Q: A leucine on one strand of the target meets the binder with both its backbone and its side chain. The target is subunit B of a bacterial succinyl-CoA:3-ketoacid-coenzyme A transferase, and the binder is a 65-residue minibinder.

Target sequence: MTGTLPTAEVTGRTREGIAQRLAQDLKDGYVVNLGVGIPLFVPLFIPADTEVVLHAENGVLGLGPAPEGDGDPDLTDAGKQSITLMPGAAITDSAMSFAMIRGGHLDVTVLGALQVSAAGDLANWYVPGKSPAVGGAMDLVAGTPQVWVTMEHVDRQGRPKVLPECTMPLTGRACVTRIYTDLAVFHVVDGTLRLVECAPGVTPDQVRERTAAPYTEDLHP

Starting binder: SEHDLMQAREIAQILEDLIKEFGGTDVEVVEKFERDSHGNPIVIYYFKWTDKKGEVHRFPVIFQL

The two are predicted to dock like this:
Amino acid sequence: MTGTLPTAEVTGRTREGIAQRLAQDLKDGYVVNLGVGIPLFVPLFIPADTEVVLHAENGVLGLGPAPEGDGDPDLTDAGKQSITLMPGAAITDSAMSFAMIRGGHLDVTVLGALQVSAAGDLANWYVPGKSPAVGGAMDLVAGTPQVWVTMEHVDRQGRPKVLPECTMPLTGRACVTRIYTDLAVFHVVDGTLRLVECAPGVTPDQVRERTAAPYTEDLHP
Amino acid sequence: SEHDLMQAREIAQILEDLIKEFGGTDVEVVEKFERDSHGNPIVIYYFKWTDKKGEVHRFPVIFQL
């Protein structure tokens, strides 16, 4: 369920639709790090003629946007099964070359988030009593020039998740460069937030009403 | 680590399941253990699948171990 204010009927992208929109911005030759949650839909929607190498780190970057939303219980990991392994496809030779060359290099990290600020601060999970400086912020900054966030625009209670300042402990400071939600796409440029696209059927006013962070509109090329 | 490998297999399984749920056919997943350019152990999952329009998609997914 997207953009769920009880009295406002705004239908944006589905969770997989957010990932689909982001996938269109990936370029041939990118090495892309994926978090769990919405980011796991991204590979499904990368155009067939776009070659990327996907890199997934284990769950240090966490829960993704789903826990407070209960937005998709089907993606809550209930059934762990062995993967279906098949004998080698000879077609892996070019992908092998990417892996050997690109180890340690990342072009984009795609993450879920609980909150993002106008300055690009990131809070993508919360553990009571833990400092956000415990590893998370350093890891996000060290390896990736671009951090793109996927998330629902508002939480389950309809509260904005794009904020002037995060209220939850940070996992990264001033690291986010793009935000993809069910309602909109934002870029963070020089520490300021720009609205660059509304989702189909979503108006700029509807985005304004559901966003707490200050931003400028940069719609239309 | 064994924990990292278990998580890698779990995520790879989720990806395979998502591909099938979204209409992917002829799905192949190949697991391959390698080392990155710094000698650190990695595992690579090579996915191949055919979408509903008949286009073939290939992508590797790399995990640090």
């Amino acid at each position: 369920m997207t953009g769920t204010l009880p009295t406002a009927e705004v239908t944006g992208r589905t969770r997989e639709g957010i990932a689909q929109r982001l996938a269109q911005d990936l370029k041939d030759g990118y090495v892309v790090n994926l978090g769990v949650g919405i980011p796991l839909f991204v590979p499904l929607f990368i155009p067939a003629d776009t070659e990327v190498v996907l890199h997934a780190e284990n769950g240090v970057l966490g829960l993704g946007p789903a826990p407070e939303g209960d937005g998709d219980p089907d993606l809550t990991d209930a059934g762990k099964q062995s993967i279906t392994l098949m004998p080698g496809a000879a077609i892996t030779d070019s992908a092998m070359s990417f892996a050997m060359i690109r180890g340690g290099h990342l072009d984009v990290t795609v993450l879920g988030a609980l909150q993002v600020s106008a300055a690009g601060d990131l809070a993508n999970w919360y553990v009571p009593g833990k400092s956000p400086a415990v590893g998370g912020a350093m890891d996000l900054v060290a390896g990736t020039p671009q951090v793109w966030v996927t998330m629902e625009h508002v939480d389950r209670q309809g509260r904005p998740k794009v904020l002037p300042e995060c209220t939850m402990p940070l996992t990264g400071r001033a690291c986010v460069t793009r935000i993809y939600t069910d309602l909109a796409v934002f870029h963070v440029v020089d520490g300021t937030l720009r609205l660059v696209e509304c989702a189909p059927g979503v108006t700029p006013d509807q985005v304004r009403e559901r966003t707490a962070a200050p931003y400028t509109e940069d719609l239309h090329p | 680590s064994e924990h990292d490998l278990m998580q890698a297999r779990e995520i790879a399984q989720i990806l395979e399941d998502l591909i099938k749920e979204f209409g992917g056919t002829d799905v192949e997943v190949v697991e391959k253990f390698e080392r990155d350019s710094h000698g650190n152990p990695i595992v690579i999952y090579y996915f191949k699948w055919t979408d509903k329009k008949g286009e073939v998609h290939r992508f590797p997914v790399i995990f640090q171990l």

What kind of evidence describes this pair?

A: All structures and outcomes here are computed predictions rather than measurements. Each mutant is compared with the parent, the best design up to that point.

Q: What does K32R do to the binder?

A: It scores about level with the parent. Lys32, in the first strand, rests against target Met96, while arginine only grazes target Ala89 in a shifted pose. The parent stays.

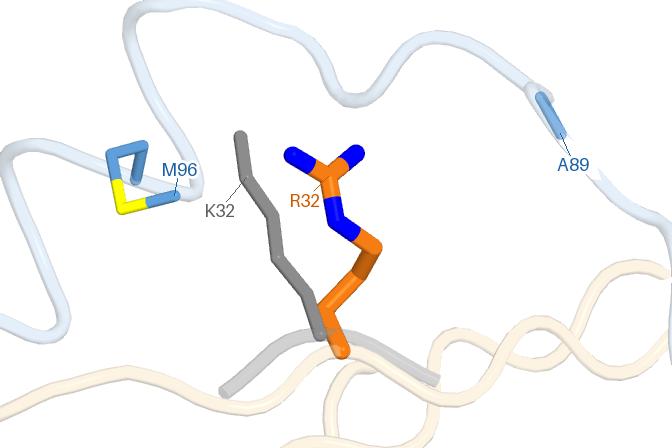
K32R beside target Ala89 and Met96, with the old side chain gray, the new one orange and target residues blue. Here and below, any dashes link polar atoms that lie close in one sampled model; only those that persist from model to model count as bonds in the text.

Q: And E31Q/F59R?

A: A large predicted loss. In the parent, Glu31 touches target Leu85, and Phe59, in the third strand, lies against target Pro43 and Leu54. The mutant cannot be placed reliably. A charge on that nonpolar patch is a plausible cause, though neither substitution is isolated.

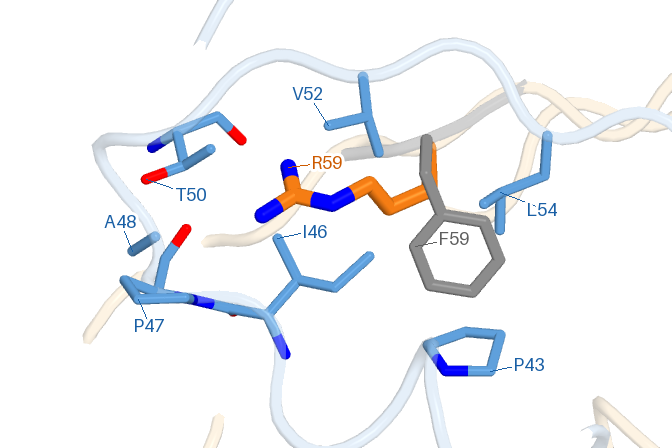
F59R laid onto the parent's pose, near target Pro43, Ile46 and Leu54.

Q: How does S37H/Q64N fare?

A: It scores above the parent and replaces it. Loop residue Ser37 only skims target Met100 and Gly103, whereas the larger histidine settles against Gly103. Binder position 64 keeps a faint contact with target His55 and trades another from Ala56 to Asn58. Either substitution could be responsible.

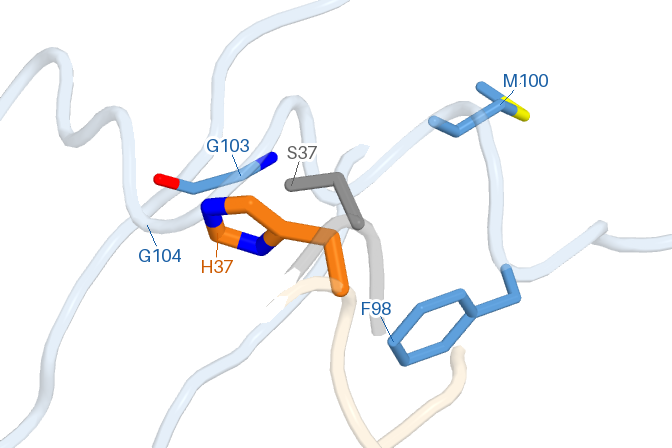
S37H with target Met100, Gly103 and Gly104.

Q: What about Q7T/K32R?

A: The prediction is essentially unchanged, so neither is kept. In the helix, Thr7 sits more snugly against target Asn58 than glutamine does. Arg32 brushes target Gly88 and Ala89, where this parent's lysine has no stable partner, and the pose moves.

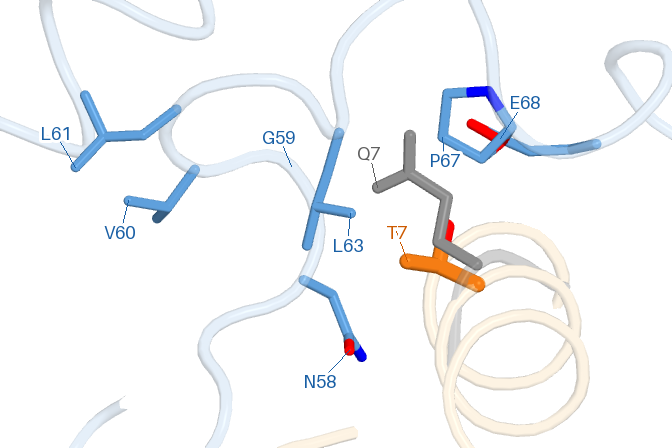
Q7T with target Asn58, Gly59 and Leu61.

Q: What comes of L15V/I19M?

A: It is predicted to bind far more weakly. The parent's helix sets Leu15 lightly beside target Leu40 and Pro43, and Ile19 against Leu44. The mutant has no dependable pose. Both replacements are nonpolar, so shape, or valine's poorer fit to a helix, may be the problem.

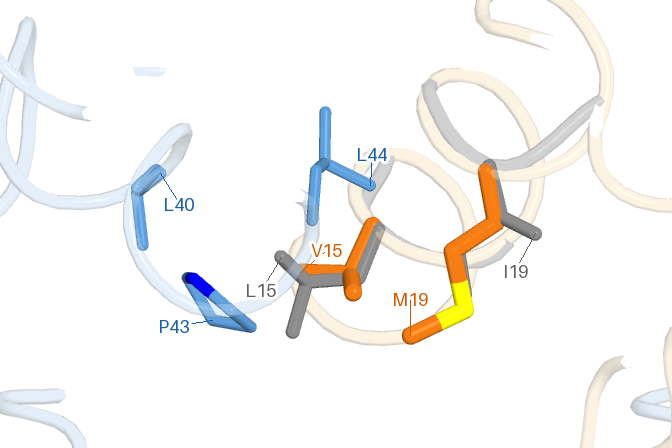
L15V/I19M laid onto the parent's pose, with target Leu40, Pro43 and Leu44.

Q: And I11L/F22M, also in the helix?

A: This scores below the parent. Leu11 retains isoleucine's contact with target Leu40 but loses Asn58. Met22 retains target Glu16 and Phe45 but gives up Phe41 and Leu44, perhaps because a flexible chain covers them less well than a ring. The pose shifts, and binder Glu55 leaves target Ala48.

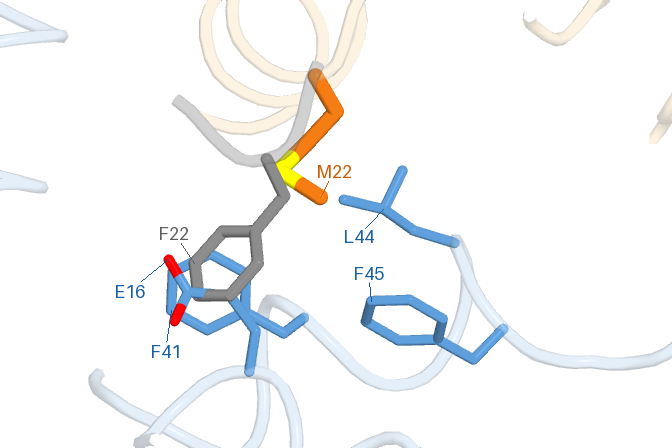
F22M among target Glu16, Phe41, Leu44 and Phe45.

Q: What does H57L do?

A: It is predicted to weaken binding greatly. His57, in the third strand, hydrogen-bonds to the backbone of target Ile46 and leans on Ala48. Leucine's side chain cannot make that bond, which may be partly why no reliable pose emerges.

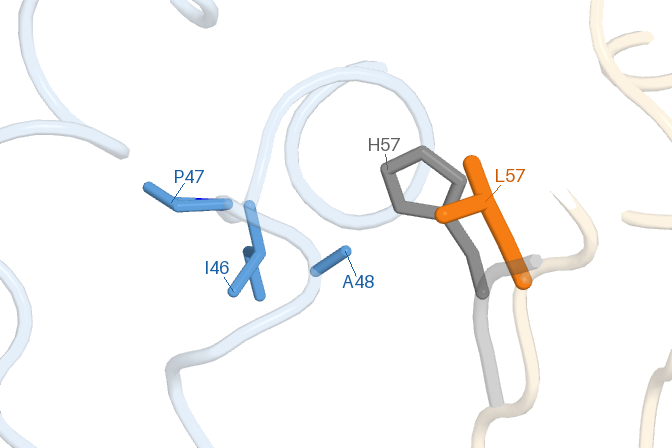
H57L with target Ile46, Pro47 and Ala48.

Q: How about F22H/F59I?

A: A predicted gain, and both carry forward. His22 keeps a ring against target Glu16 and Leu44, though contacts with Phe41 and Phe45 drop away. Ile59 holds target Pro43 and Leu54 and adds Ile46. Its branched shape may suit that patch, but the credit cannot be divided.

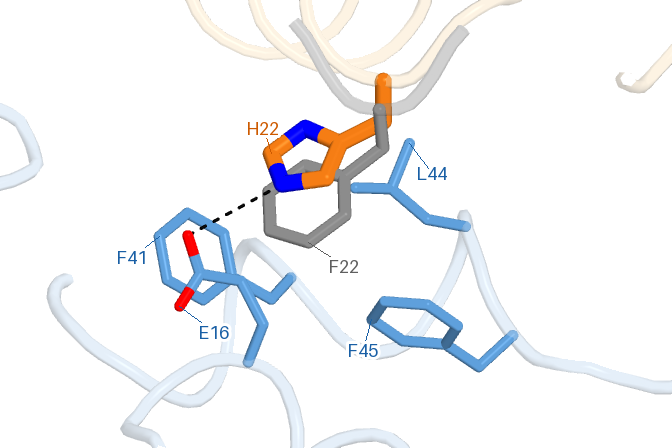
F22H among target Glu16, Phe41, Leu44 and Phe45.

Q: What happens with Y46L/I59H?

A: The mutant is predicted to bind more weakly. In the second strand, Leu46 still meets target Ile91 and Met96, but lacks tyrosine's contact with Thr92 and its hydrogen bond to the Met96 backbone. The more polar His59 keeps target Ile46 while losing Pro43 and Leu54. Either change could be costly.

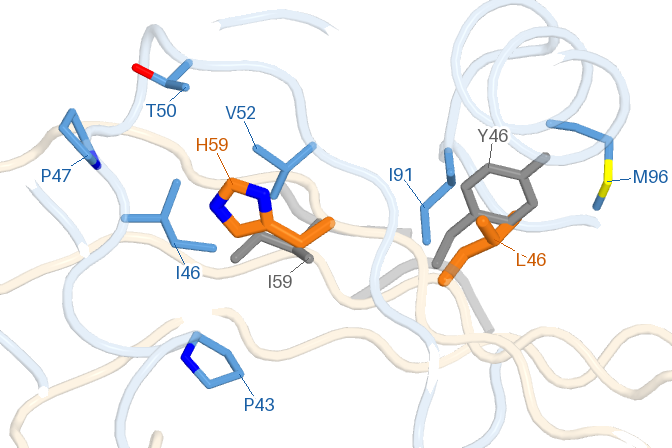
Y46L/I59H with target Pro43, Ile46, Ile91 and Met96.

Q: And R35H?

A: No appreciable predicted change, and the parent stands. Both side chains merely brush target Met100 from the first strand, so little seems to be at stake.

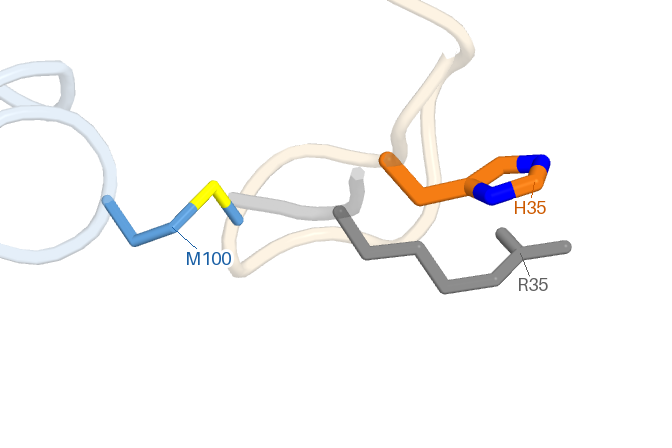
R35H beside target Met100.

Q: How does I62V compare?

A: It scores about even and is not kept. The shorter valine loses target Val53 and Ala99, but still touches His55 and forms backbone hydrogen bonds with Leu54 and Ala56. That strand pairing probably matters more than side-chain reach.

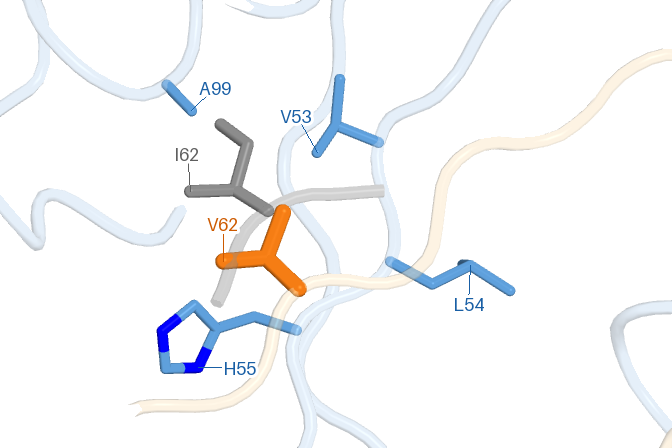
I62V with target Val53, Leu54, His55 and Ala99.

Q: And the combination H37S/I62V?

A: Again level with the parent, which stays. Val62 behaves as before, Ser37 exchanges histidine's contact, here with target Gly104, for faint ones with Met100 and Gly103, and binder Ile14 picks up target Leu75. Since I62V alone is neutral, His37 appears dispensable in this parent.

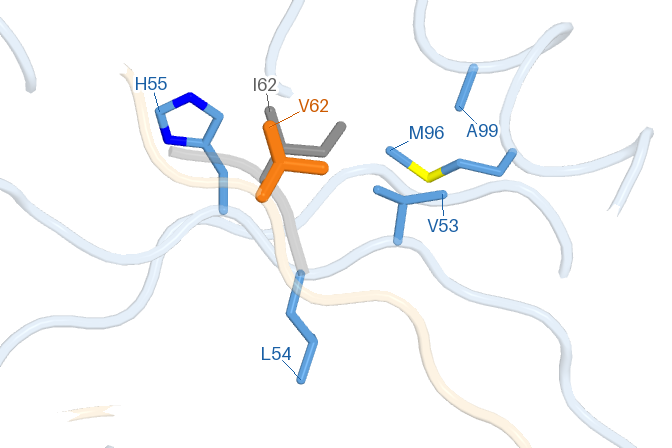
I62V with target Val53, Leu54, His55, Met96 and Ala99.

Q: What about R35K/H57K?

A: A predicted loss. Lys35 remains marginal at target Met100, while Lys57 touches target Ala48 and hydrogen-bonds to the backbones of Leu44 and Ile46. Binder Ile11 gains target Asn58 and binder Asn64 bonds to target His55, but binder Tyr45 leaves target Ile83. These contacts do not readily explain the loss; histidine's shape may matter alongside its hydrogen bond.

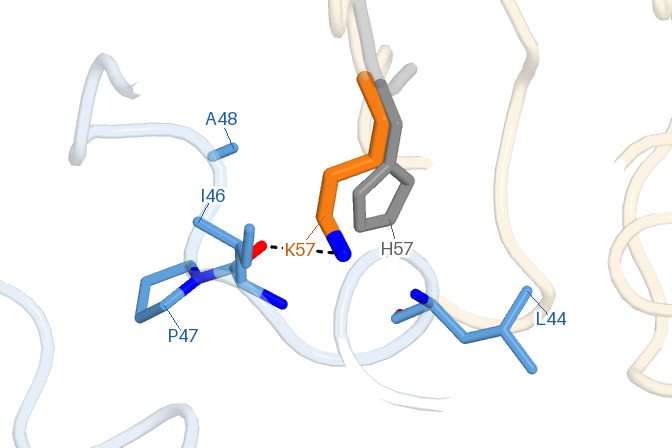
H57K with target Leu44, Ile46 and Ala48.

Q: Where does E28V/F63W land?

A: It scores below the parent. Binder position 28 still meets target Met86, and position 63 still meets target Ala56. Elsewhere, binder Ile14 gains target Leu75 and binder Tyr45 loses target Ile83. Tryptophan may be too bulky, but the contacts leave the cause unclear.

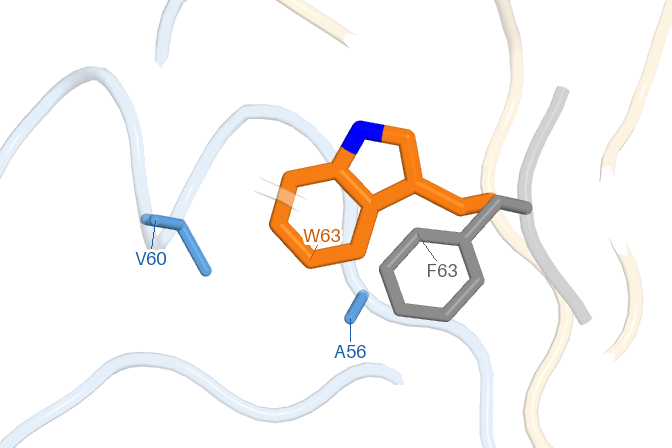
F63W beside target Ala56 and Val60.

Q: What does V61M do?

A: It is predicted to strengthen binding, and the mutant becomes the parent. Both side chains reach from the third strand to target Leu54, and the longer, flexible methionine may fill that space better. Binder Leu15 also moves from target Leu40 to Pro43, and binder Ile62 loses target Ala99.

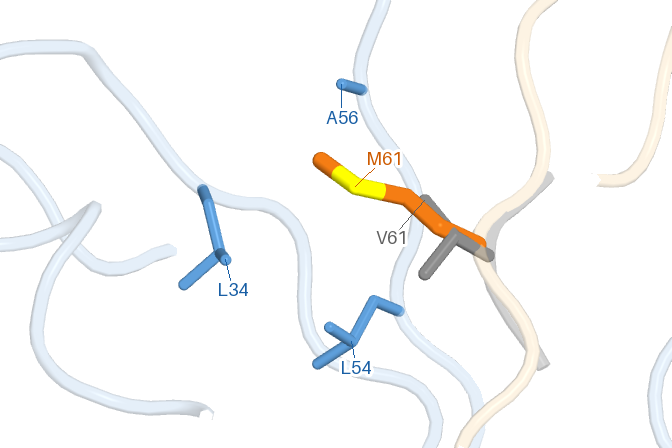
V61M with target Leu34, Leu54 and Ala56.

Q: And I11S/Q13T?

A: The prediction hardly moves, so the parent is retained. Ser11 gives up isoleucine's contacts with target Leu61 and Leu63 and just grazes Gly59. Thr13 preserves the contact and backbone hydrogen bond with target Ile83 and adds Lys80 and Ser82, possibly compensating. Binder Val30 loses target Met86.

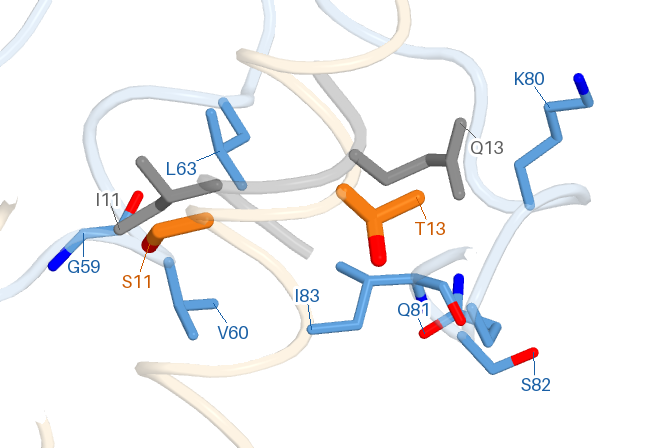
I11S/Q13T with target Gly59, Leu63, Lys80, Ser82 and Ile83.

Q: Which design is best overall?

A: The one carrying F22H/S37H/F59I/V61M/Q64N. It scores far above the start, and its interface is modelled with confidence.

Its sequence: SEHDLMQAREIAQILEDLIKEHGGTDVEVVEKFERDHHGNPIVIYYFKWTDKKGEVHRIPMIFNL

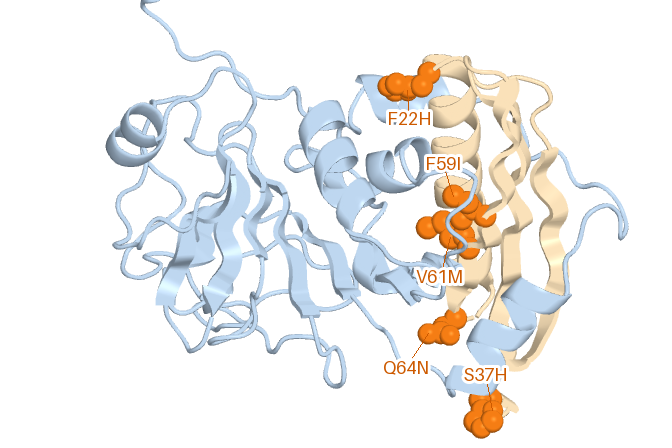
The whole final complex, with the target pale blue, the binder pale orange and side chains that differ from the start as orange spheres.

Q: What does this target want from a binder?

A: The predictions favor a strand that pairs, through the backbone of binder Pro60 and Ile62, with target Leu54 and Ala56. Along that binder strand, the clearest preferences are histidine at 57, bonding to the target's Ile46 backbone, and methionine at 61, against target Leu54. Position 62 accepts isoleucine or valine.

Paired substitutions give less certain support to a nonpolar residue such as isoleucine at 59, a ring at 22, Tyr46 against target Ile91, and helix residues Leu15 and Ile19 over target Pro43 and Leu44. Binder positions 32, 35 and 37 look tolerant.

The predictions disfavor leucine at 57 and, with the same caution about pairs, lysine there, arginine or histidine at 59, tryptophan at 63, and valine at 15 combined with methionine at 19.